# Mutating an antibody against an archaeal elongation factor-like protein

The target is the translation elongation factor-like protein of Candidatus Heimdallarchaeota archaeon.

Target sequence: MLAEEKVGEVFKFFAEPSVAAINVSDEIKIGDEIQFLGATTCFKMKVKSMEIEGESVEKVTAGQKVGIKVPERVRPNDEVYRVTE

Starting antibody Fv, with heavy chain (HC) and light chain (LC) each numbered sequentially: VH: DVQLQESGPSLVKPSQTLSLTCSVTGDSIEDGSWSWIRKFPGNRLEYMGFVDYEGFALYNPSLKSRISITRDTSKNQYYLDLNSVTTEDTATYYCANYPLEYWGQGTLVTVSA VL: DIVLTQSPATLSVTPGNSVSLSCRASQSVYEYLHWYQQKSHESPRLLIKYATQLLSGIPSRFSGSGSGTDFTLSINSVETEDFGMYFCQQSLGLIPTFGGGTKLEIK

The predicted pose of the binder on its target:
Amino acid sequence: MLAEEKVGEVFKFFAEPSVAAINVSDEIKIGDEIQFLGATTCFKMKVKSMEIEGESVEKVTAGQKVGIKVPERVRPNDEVYRVTE
Amino acid sequence: DVQLQESGPSLVKPSQTLSLTCSVTGDSIEDGSWSWIRKFPGNRLEYMGFVDYEGFALYNPSLKSRISITRDTSKNQYYLDLNSVTTEDTATYYCANYPLEYWGQGTLVTVSA
Amino acid sequence: DIVLTQSPATLSVTPGNSVSLSCRASQSVYEYLHWYQQKSHESPRLLIKYATQLLSGIPSRFSGSGSGTDFTLSINSVETEDFGMYFCQQSLGLIPTFGGGTKLEIK
């Protein structure tokens, strides 16, 4: 049974770099599978890189703001979920 | 055909602010992201930062306290301000789009007393 | 913070011979690695994007290979117009970084 936990919410998209800026509400780590969900957004991805203020990080926790490179456009208020098996 | 052209002083004194303008023709800057890069003597390139389609700027952490990148969509220009320069800021300054496909010709700025 | 290390720093070659230029990343950048040429008094010119994709108008003697941390730019049968500086650049992060460059010069 899969359990999905909300881990954040998008507040900005950097279109040219293709990076989602996310307000983190629960832990995200390199290697996690996450899903972006919104009115026009539905895709899954594996977290390959994360940045806080331009610096690479391996994990983030609630209250932090993180940039994650994404394969598709996202929009402000899109929700981010951790996908578990 | 997007073209970029840097303009500004070629000589700046230590402790002053270096101010450059990039004029863009052939497309509007409104929907893009626009970069400043510099090349030091000895051929080292440093990405300085960009301003995006919403006017939000991000900077190389090494320059964070000294740099400002802004834009004026009505003039189709964007700008670099680098505060408190030293001789180590002597470089050729380039404007370019993000993702660094179209570059200006570059302008040499010398910081010297 | 992603460091790109290019080697060698200078490469002397007789026109007609082939060369390979190395770029190594301090962490995986996957395929987000690009190659530029810069000749004297010119702006950088993008040659290859995403490690292997040759831009339109770039001679087919240029090619790129690699992924992750180890990348190579190859020039088959170097021509006199190929002399100059070569830089790699990563685009995995929001703030790109460049390698230190390889100078390709006539032997």

All structures and binding effects here come from computation, not from experiment.

## Variant 1

HC Tyr98 rests against target Glu16 and Pro17. What happens on mutating tyrosine 98 to arginine?

Result: The predicted effect is strongly negative, and no reliable binding pose emerges. Arginine could complement the glutamate's charge, but it probably cannot replace a flat ring against proline.

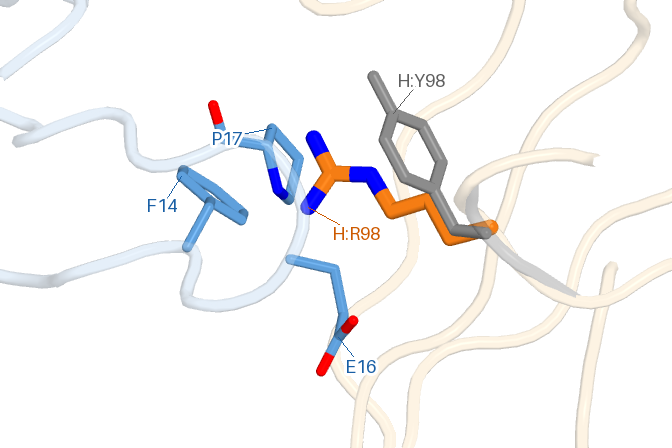
HC tyrosine 98 (gray) to arginine (orange), overlaid on the parent's pose, with target Phe14, Glu16 and Pro17 in blue. These views use one predicted model apiece and draw its polar contacts as dashes; the discussion ignores those that don't recur across predictions.

## Variant 2

HC Leu58, in CDR-H2, touches target Phe14. What does shortening leucine 58 to valine do?

Result: The predicted effect is positive, and this becomes the parent sequence. Valine still meets Phe14, and LC Leu92 gains a backbone hydrogen bond to target Lys69. The smaller hydrophobic side chain may let the proteins settle together better.

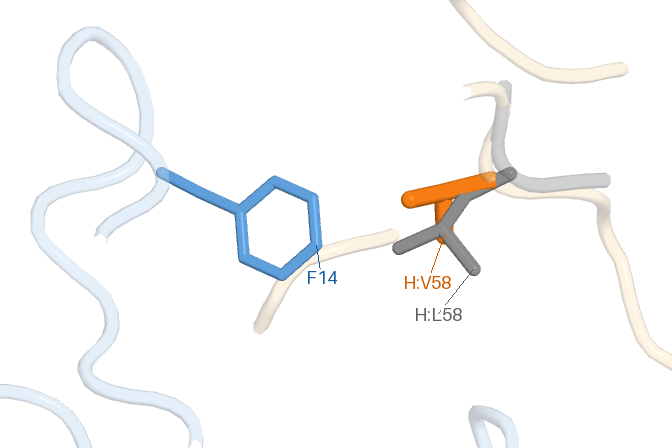
HC leucine 58 to valine, beside target Phe14.

## Variant 3

HC Phe56 lies against target Lys12 and Phe14. Does adding a hydroxyl, by changing phenylalanine 56 to tyrosine, matter?

Result: The predicted effect is about neutral, so the parent sequence stays. Tyrosine keeps both contacts, suggesting that the shared ring does the work.

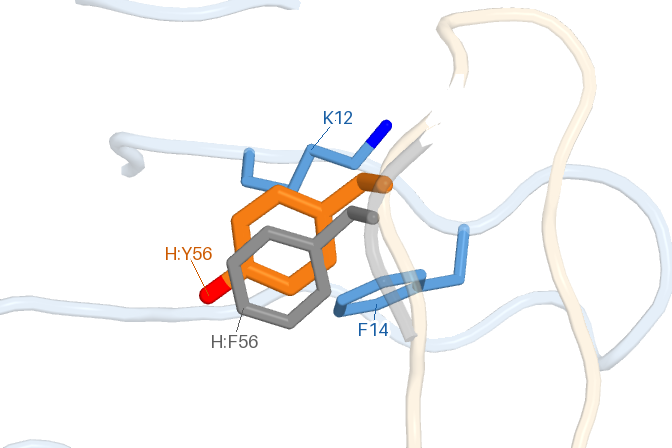
HC phenylalanine 56 to tyrosine, with target Lys12 and Phe14.

## Variant 4

What follows from HC serine 33 to aspartate, with LC tyrosine 30 to threonine, serine 91 to phenylalanine and leucine 92 to threonine? HC Ser33 touches target Glu16, LC Tyr30 target Lys48, and LC Leu92 target Ser49. LC Ser91 and Leu92 make backbone hydrogen bonds to target Lys69.

Result: A large negative effect is predicted. LC Phe91 keeps its backbone bond, but both threonines only graze the target, and HC Asp33 puts an acid against Glu16. Lost packing and charge repulsion may both contribute.

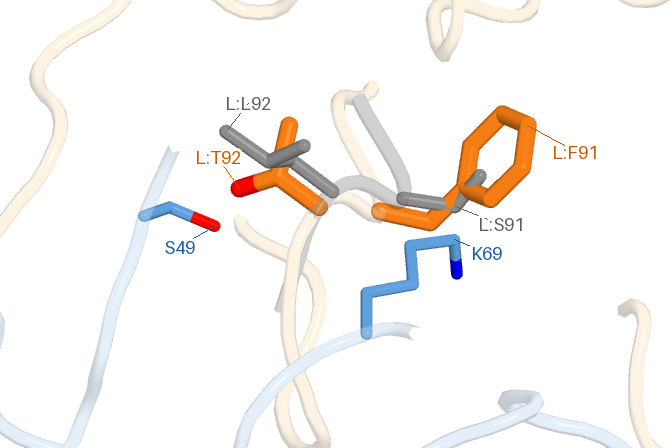
LC leucine 92 to threonine and serine 91 to phenylalanine, with target Ser49 and Lys69.

## Variant 5

The ring of HC Tyr98 spans target Glu16 and Pro17. How does tyrosine 98 to threonine fare?

Result: The predicted effect is negative. Threonine reaches Glu16 but loses Pro17. Aromatic rings stack well on proline, so that missing contact is a likely cause.

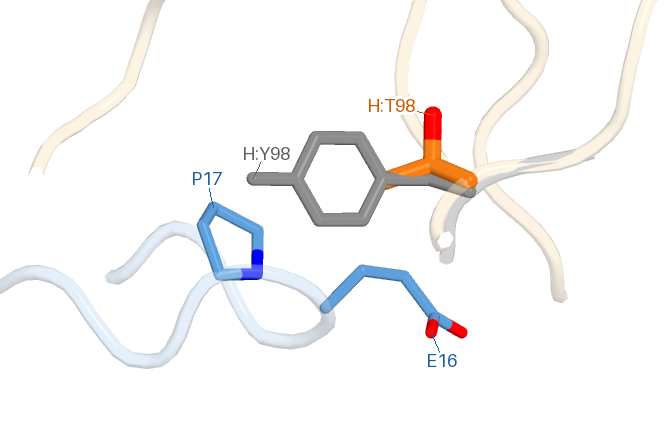
HC tyrosine 98 to threonine, with target Glu16 and Pro17.

## Variant 6

What about HC tyrosine 98 to leucine together with LC tyrosine 32 to aspartate? The first tyrosine contacts target Glu16 and Pro17, and the second lies along target Lys69.

Result: For this pair, the predicted effect is strongly negative. LC Asp32 forms a salt bridge with Lys69, but LC Leu92 loses its backbone bond to that lysine, and HC Leu98 misses Pro17. The new charge pair apparently cannot repay these losses.

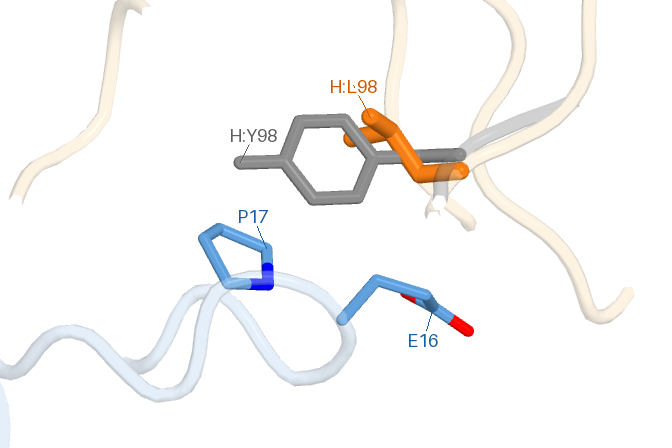
HC tyrosine 98 to leucine, with target Glu16 and Pro17.

## Variant 7

In CDR-L3, LC Leu92 touches target Ser49 and bonds to Lys69. LC Leu94 nestles among target Phe14, Pro17, Val19 and Glu51, with a backbone hydrogen bond to the last. What comes of leucine 92 to phenylalanine plus leucine 94 to asparagine?

Result: The predicted effect is strongly negative, and the complex cannot be modelled reliably. A polar amide may suit the hydrophobic patch poorly, or the ring may crowd its site, but neither mutation is isolated.

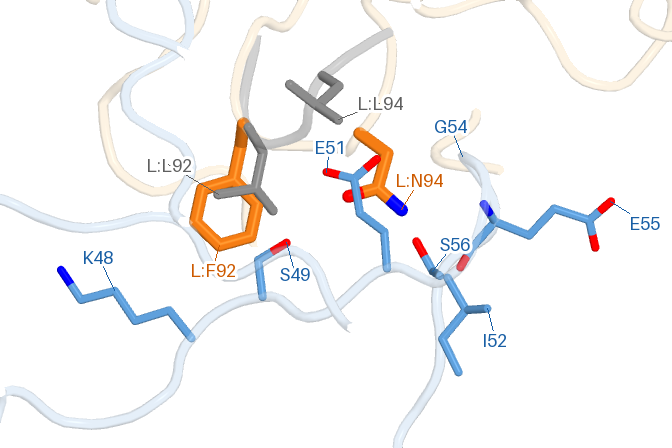
LC leucine 94 to asparagine and leucine 92 to phenylalanine, overlaid on the parent's pose near target Lys48, Ser49 and Glu51.

## Variant 8

This variant changes HC serine 33 to alanine, aspartate 52 to histidine and phenylalanine 56 to leucine, plus LC leucine 94 to valine. The serine touches target Glu16, the aspartate forms a salt bridge with target Lys12, and the other two flank target Phe14. How does the combination do?

Result: A strongly negative effect is predicted, with no trustworthy pose to inspect. Removing a charge partner of Lys12 while trimming the packing around Phe14 is a plausible cause.

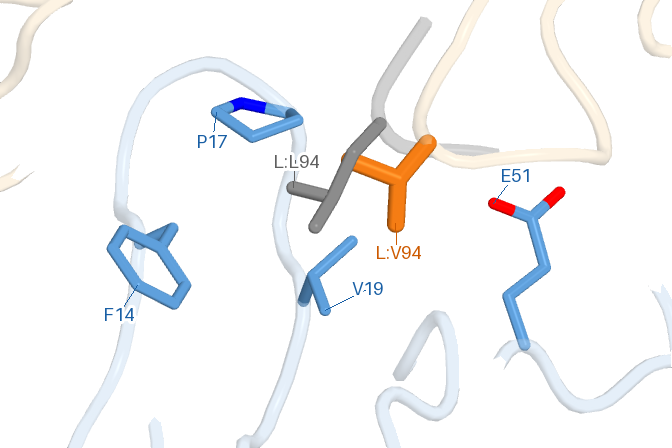
LC leucine 94 to valine, with target Phe14, Pro17, Val19 and Glu51.

## Variant 9

HC Tyr53 hydrogen-bonds to the backbone of target Phe13 and touches Ala15, while HC Pro99 only brushes target Glu16. What is the effect of tyrosine 53 to glutamate with proline 99 to arginine?

Result: The predicted effect is positive, and both mutations enter the parent sequence. HC Glu53 keeps just a faint contact with Ala15, but Glu16 gains a salt bridge from HC Arg99 and a backbone hydrogen bond from HC Ser33. The benefit could come from these bonds, from removing the rigid proline or from the change at position 53.

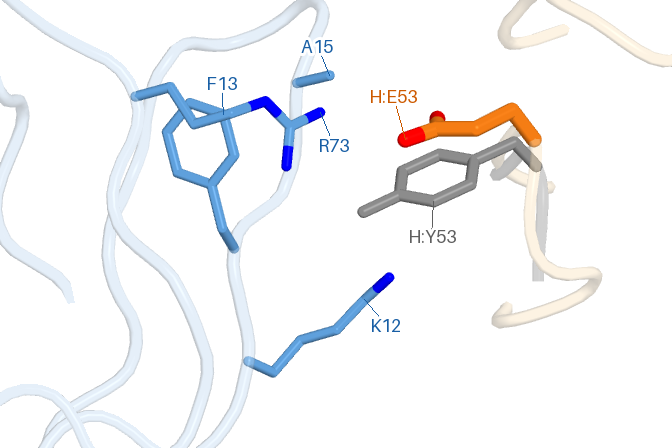
HC tyrosine 53 to glutamate, with target Lys12, Phe13, Ala15 and Arg73.

## Variant 10

What happens with HC glycine 32 to tyrosine, plus LC glutamine 27 to asparagine, leucine 92 to glutamate and leucine 94 to asparagine? The glycine grazes target Glu16, and the glutamine hydrogen-bonds to target Ser56. The leucines cover target Ser49 and the patch around target Phe14, respectively.

Result: The predicted effect is strongly negative. LC Glu92 gains a hydrogen bond to Ser49, but HC Tyr32 adds little and LC Asn27 lets go of Ser56. LC Asn94 keeps its backbone bond and target Val19 while losing Phe14 and Pro17, which probably contributes.

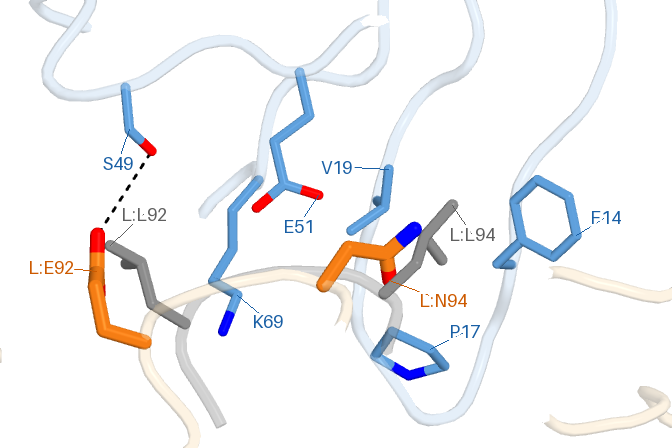
LC leucine 94 to asparagine and leucine 92 to glutamate, with target Phe14, Pro17, Val19 and Ser49.

## Variant 11

HC Gly32 and Ser33 border target Glu16, LC Gln27 bonds to target Ser56, and LC Leu92 meets target Ser49 and Lys69. How do glycine 32 to serine, serine 33 to threonine, glutamine 27 to glutamate and leucine 92 to aspartate fare together?

Result: Their predicted effect is negative. The first three positions keep their contacts, but LC Asp92 scarcely reaches either partner, and LC Leu94 loses its packing against target Glu51. A looser CDR-L3 may be responsible.

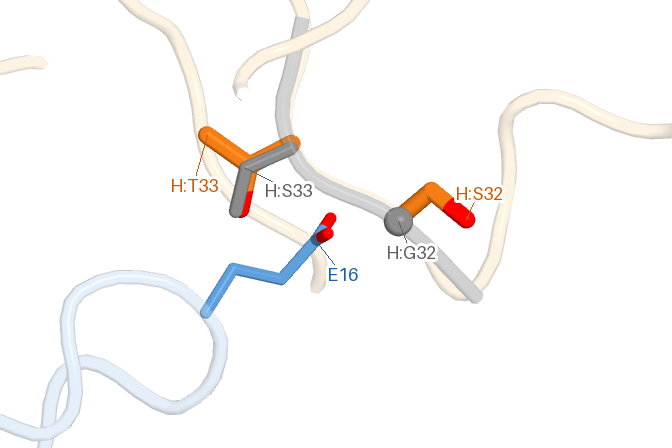
HC serine 33 to threonine and glycine 32 to serine, beside target Glu16.

## Variant 12

What about HC isoleucine 29 to leucine and glycine 32 to histidine, with LC tyrosine 30 to phenylalanine and leucine 54 to serine? The glycine skims target Glu16, and the tyrosine touches target Lys48 and hydrogen-bonds to its backbone. The other two make no lasting target contact.

Result: A positive effect is predicted, and all four join the parent sequence. HC His32 lies against Glu16 and hydrogen-bonds to it, while LC Phe30 touches Lys48 without the bond. HC Ser33 and Phe50 lose some packing. The histidine is a plausible source of the gain, though it is never tested alone.

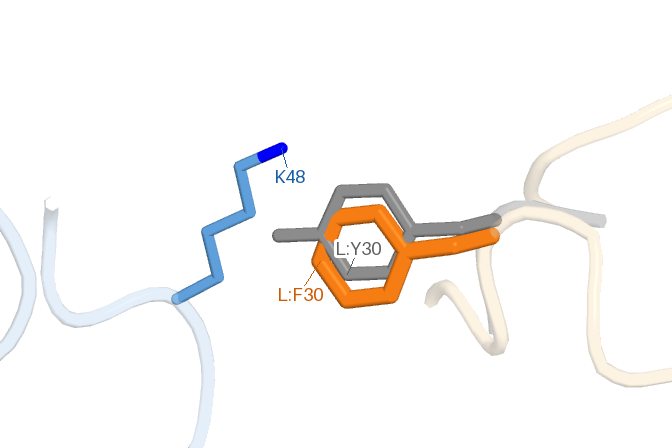
LC tyrosine 30 to phenylalanine, beside target Lys48.

## Variant 13

HC Phe50, HC Phe56 and LC Leu94 surround target Phe14, and the LC Ser91 backbone bonds to target Lys69. What follows from phenylalanine 50 to leucine, phenylalanine 56 to tyrosine, leucine 94 to glutamate and serine 91 to proline?

Result: The predicted effect is strongly negative. The antibody adopts a different pose, near target Gly38, Ala39 and Thr40. A charge in the hydrophobic cluster, a lost ring and a stiffened loop could each disfavor the original fit.

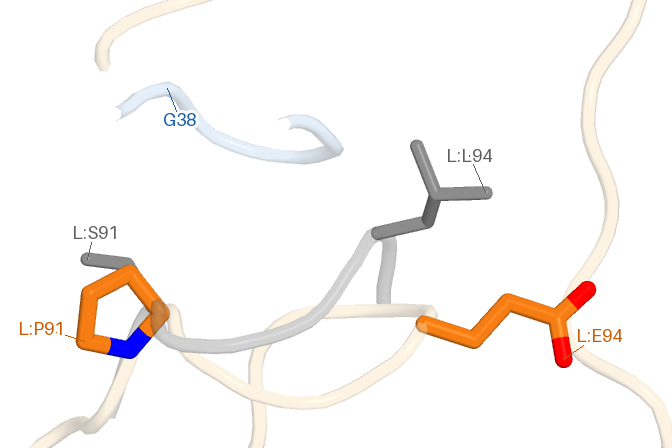
LC leucine 94 to glutamate and serine 91 to proline near target Gly38, with the parent overlaid on the new pose.

## Variant 14

HC Asp52 and Glu54 form salt bridges with target Lys12, as HC Arg99 does with target Glu16, and LC Tyr32 leans on target Lys69. What comes of aspartate 52 to asparagine, glutamate 54 to aspartate, arginine 99 to isoleucine and tyrosine 32 to serine?

Result: The predicted effect is large and negative, and the binding geometry is uncertain. Neutralizing one partner of Lys12 and shortening the other may be costly, as may removing the ring beside Lys69.

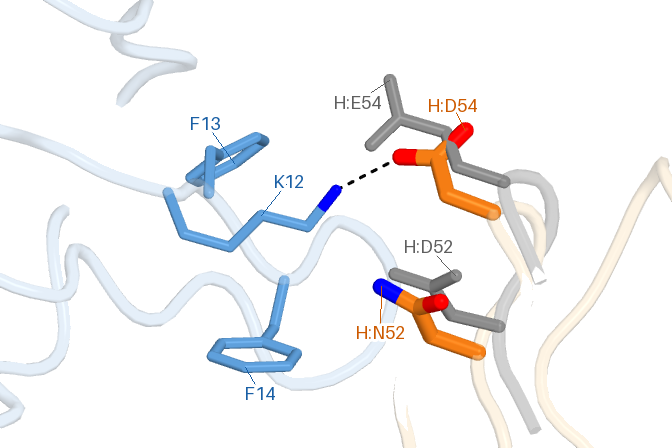
HC aspartate 52 to asparagine and glutamate 54 to aspartate, with target Lys12, Phe13 and Phe14.

## Variant 15

HC Arg99 lies against target Glu16 and pairs with its charge. What does arginine 99 to asparagine do alone?

Result: The predicted effect is roughly neutral, and the parent sequence is kept. Asparagine hardly reaches Glu16, so the salt bridge seems dispensable here, perhaps because HC His32, Ser33 and Tyr98 already engage that residue.

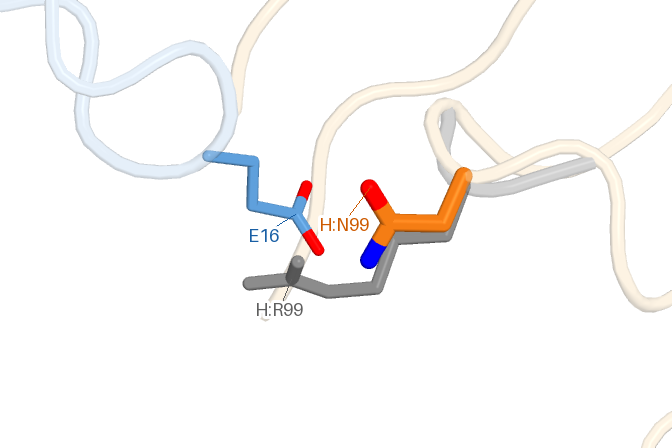
HC arginine 99 to asparagine, beside target Glu16.

## Variant 16

HC His32, Tyr98 and Arg99 all contact target Glu16, and both HC Tyr98 and LC Leu94 touch target Pro17. How do histidine 32 to phenylalanine, tyrosine 98 to glycine, arginine 99 to serine and leucine 94 to isoleucine fare?

Result: Together they have a strongly negative predicted effect. LC Ile94 keeps the hydrophobic contacts, but the three HC replacements make little or no contact, and backbone bonds from HC Ser33 and LC Leu92 disappear. The lost hold on Glu16 and Pro17 is a likely cause.

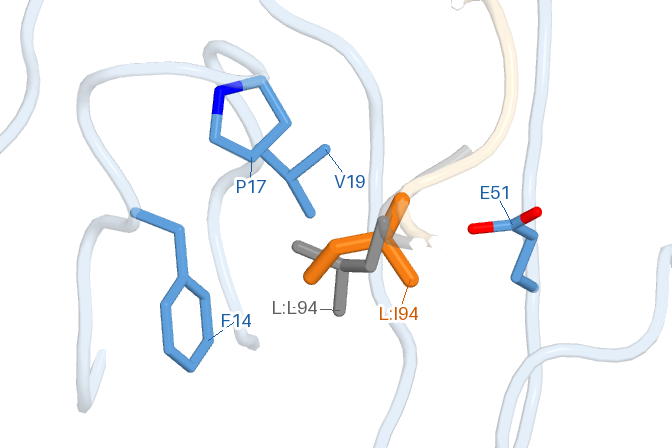
LC leucine 94 to isoleucine, with target Phe14, Pro17, Val19 and Glu51.

## Variant 17

HC Arg99 forms a salt bridge with target Glu16. What happens if the charge is kept, by changing arginine 99 to lysine?

Result: Essentially no effect is predicted, and arginine stays. Lysine only brushes Glu16, again suggesting that this salt bridge adds little.

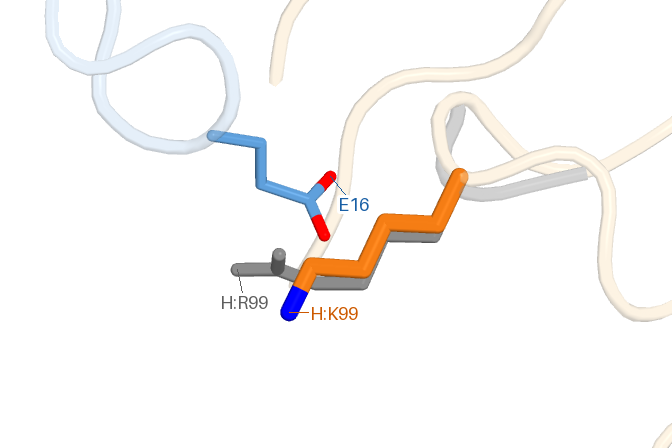
HC arginine 99 to lysine, beside target Glu16.

## What this target wants from a binder

The best design is variant 12, predicted to be far better than the start. It carries HC Leu29, His32, Glu53, Val58 and Arg99, with LC Phe30 and Ser54.

Final sequence: VH: DVQLQESGPSLVKPSQTLSLTCSVTGDSLEDHSWSWIRKFPGNRLEYMGFVDEEGFAVYNPSLKSRISITRDTSKNQYYLDLNSVTTEDTATYYCANYRLEYWGQGTLVTVSA VL: DIVLTQSPATLSVTPGNSVSLSCRASQSVFEYLHWYQQKSHESPRLLIKYATQSLSGIPSRFSGSGSGTDFTLSINSVETEDFGMYFCQQSLGLIPTFGGGTKLEIK

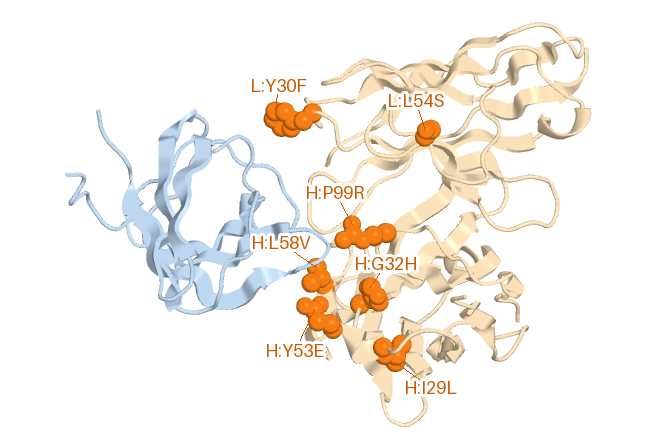
The final complex, with the target pale blue, the binder pale orange and side chains that differ from the start as orange spheres.

The predictions favor a hydrophobic cluster around target Phe14: rings at HC 50 and 56, valine over leucine at HC 58, and LC Leu94 reaching target Pro17 and Val19. Tyrosine at HC 98, spanning target Glu16 and Pro17, has the clearest support from single mutations. Histidine at HC 32 appears to suit Glu16, while HC 99 accepts arginine, lysine or asparagine.

Around this core, they favor acids at HC 52 and 54 for target Lys12, rings at LC 30 and 32 along target Lys48 and Lys69, and LC Leu92 against target Ser49, with backbone bonds from LC 91 and 92 to Lys69. These preferences are less certain because they rest on combined mutations.

The predictions argue against removing the HC Tyr98 ring, placing polar residues at LC 92 or 94, or giving up established packing to gain a salt bridge.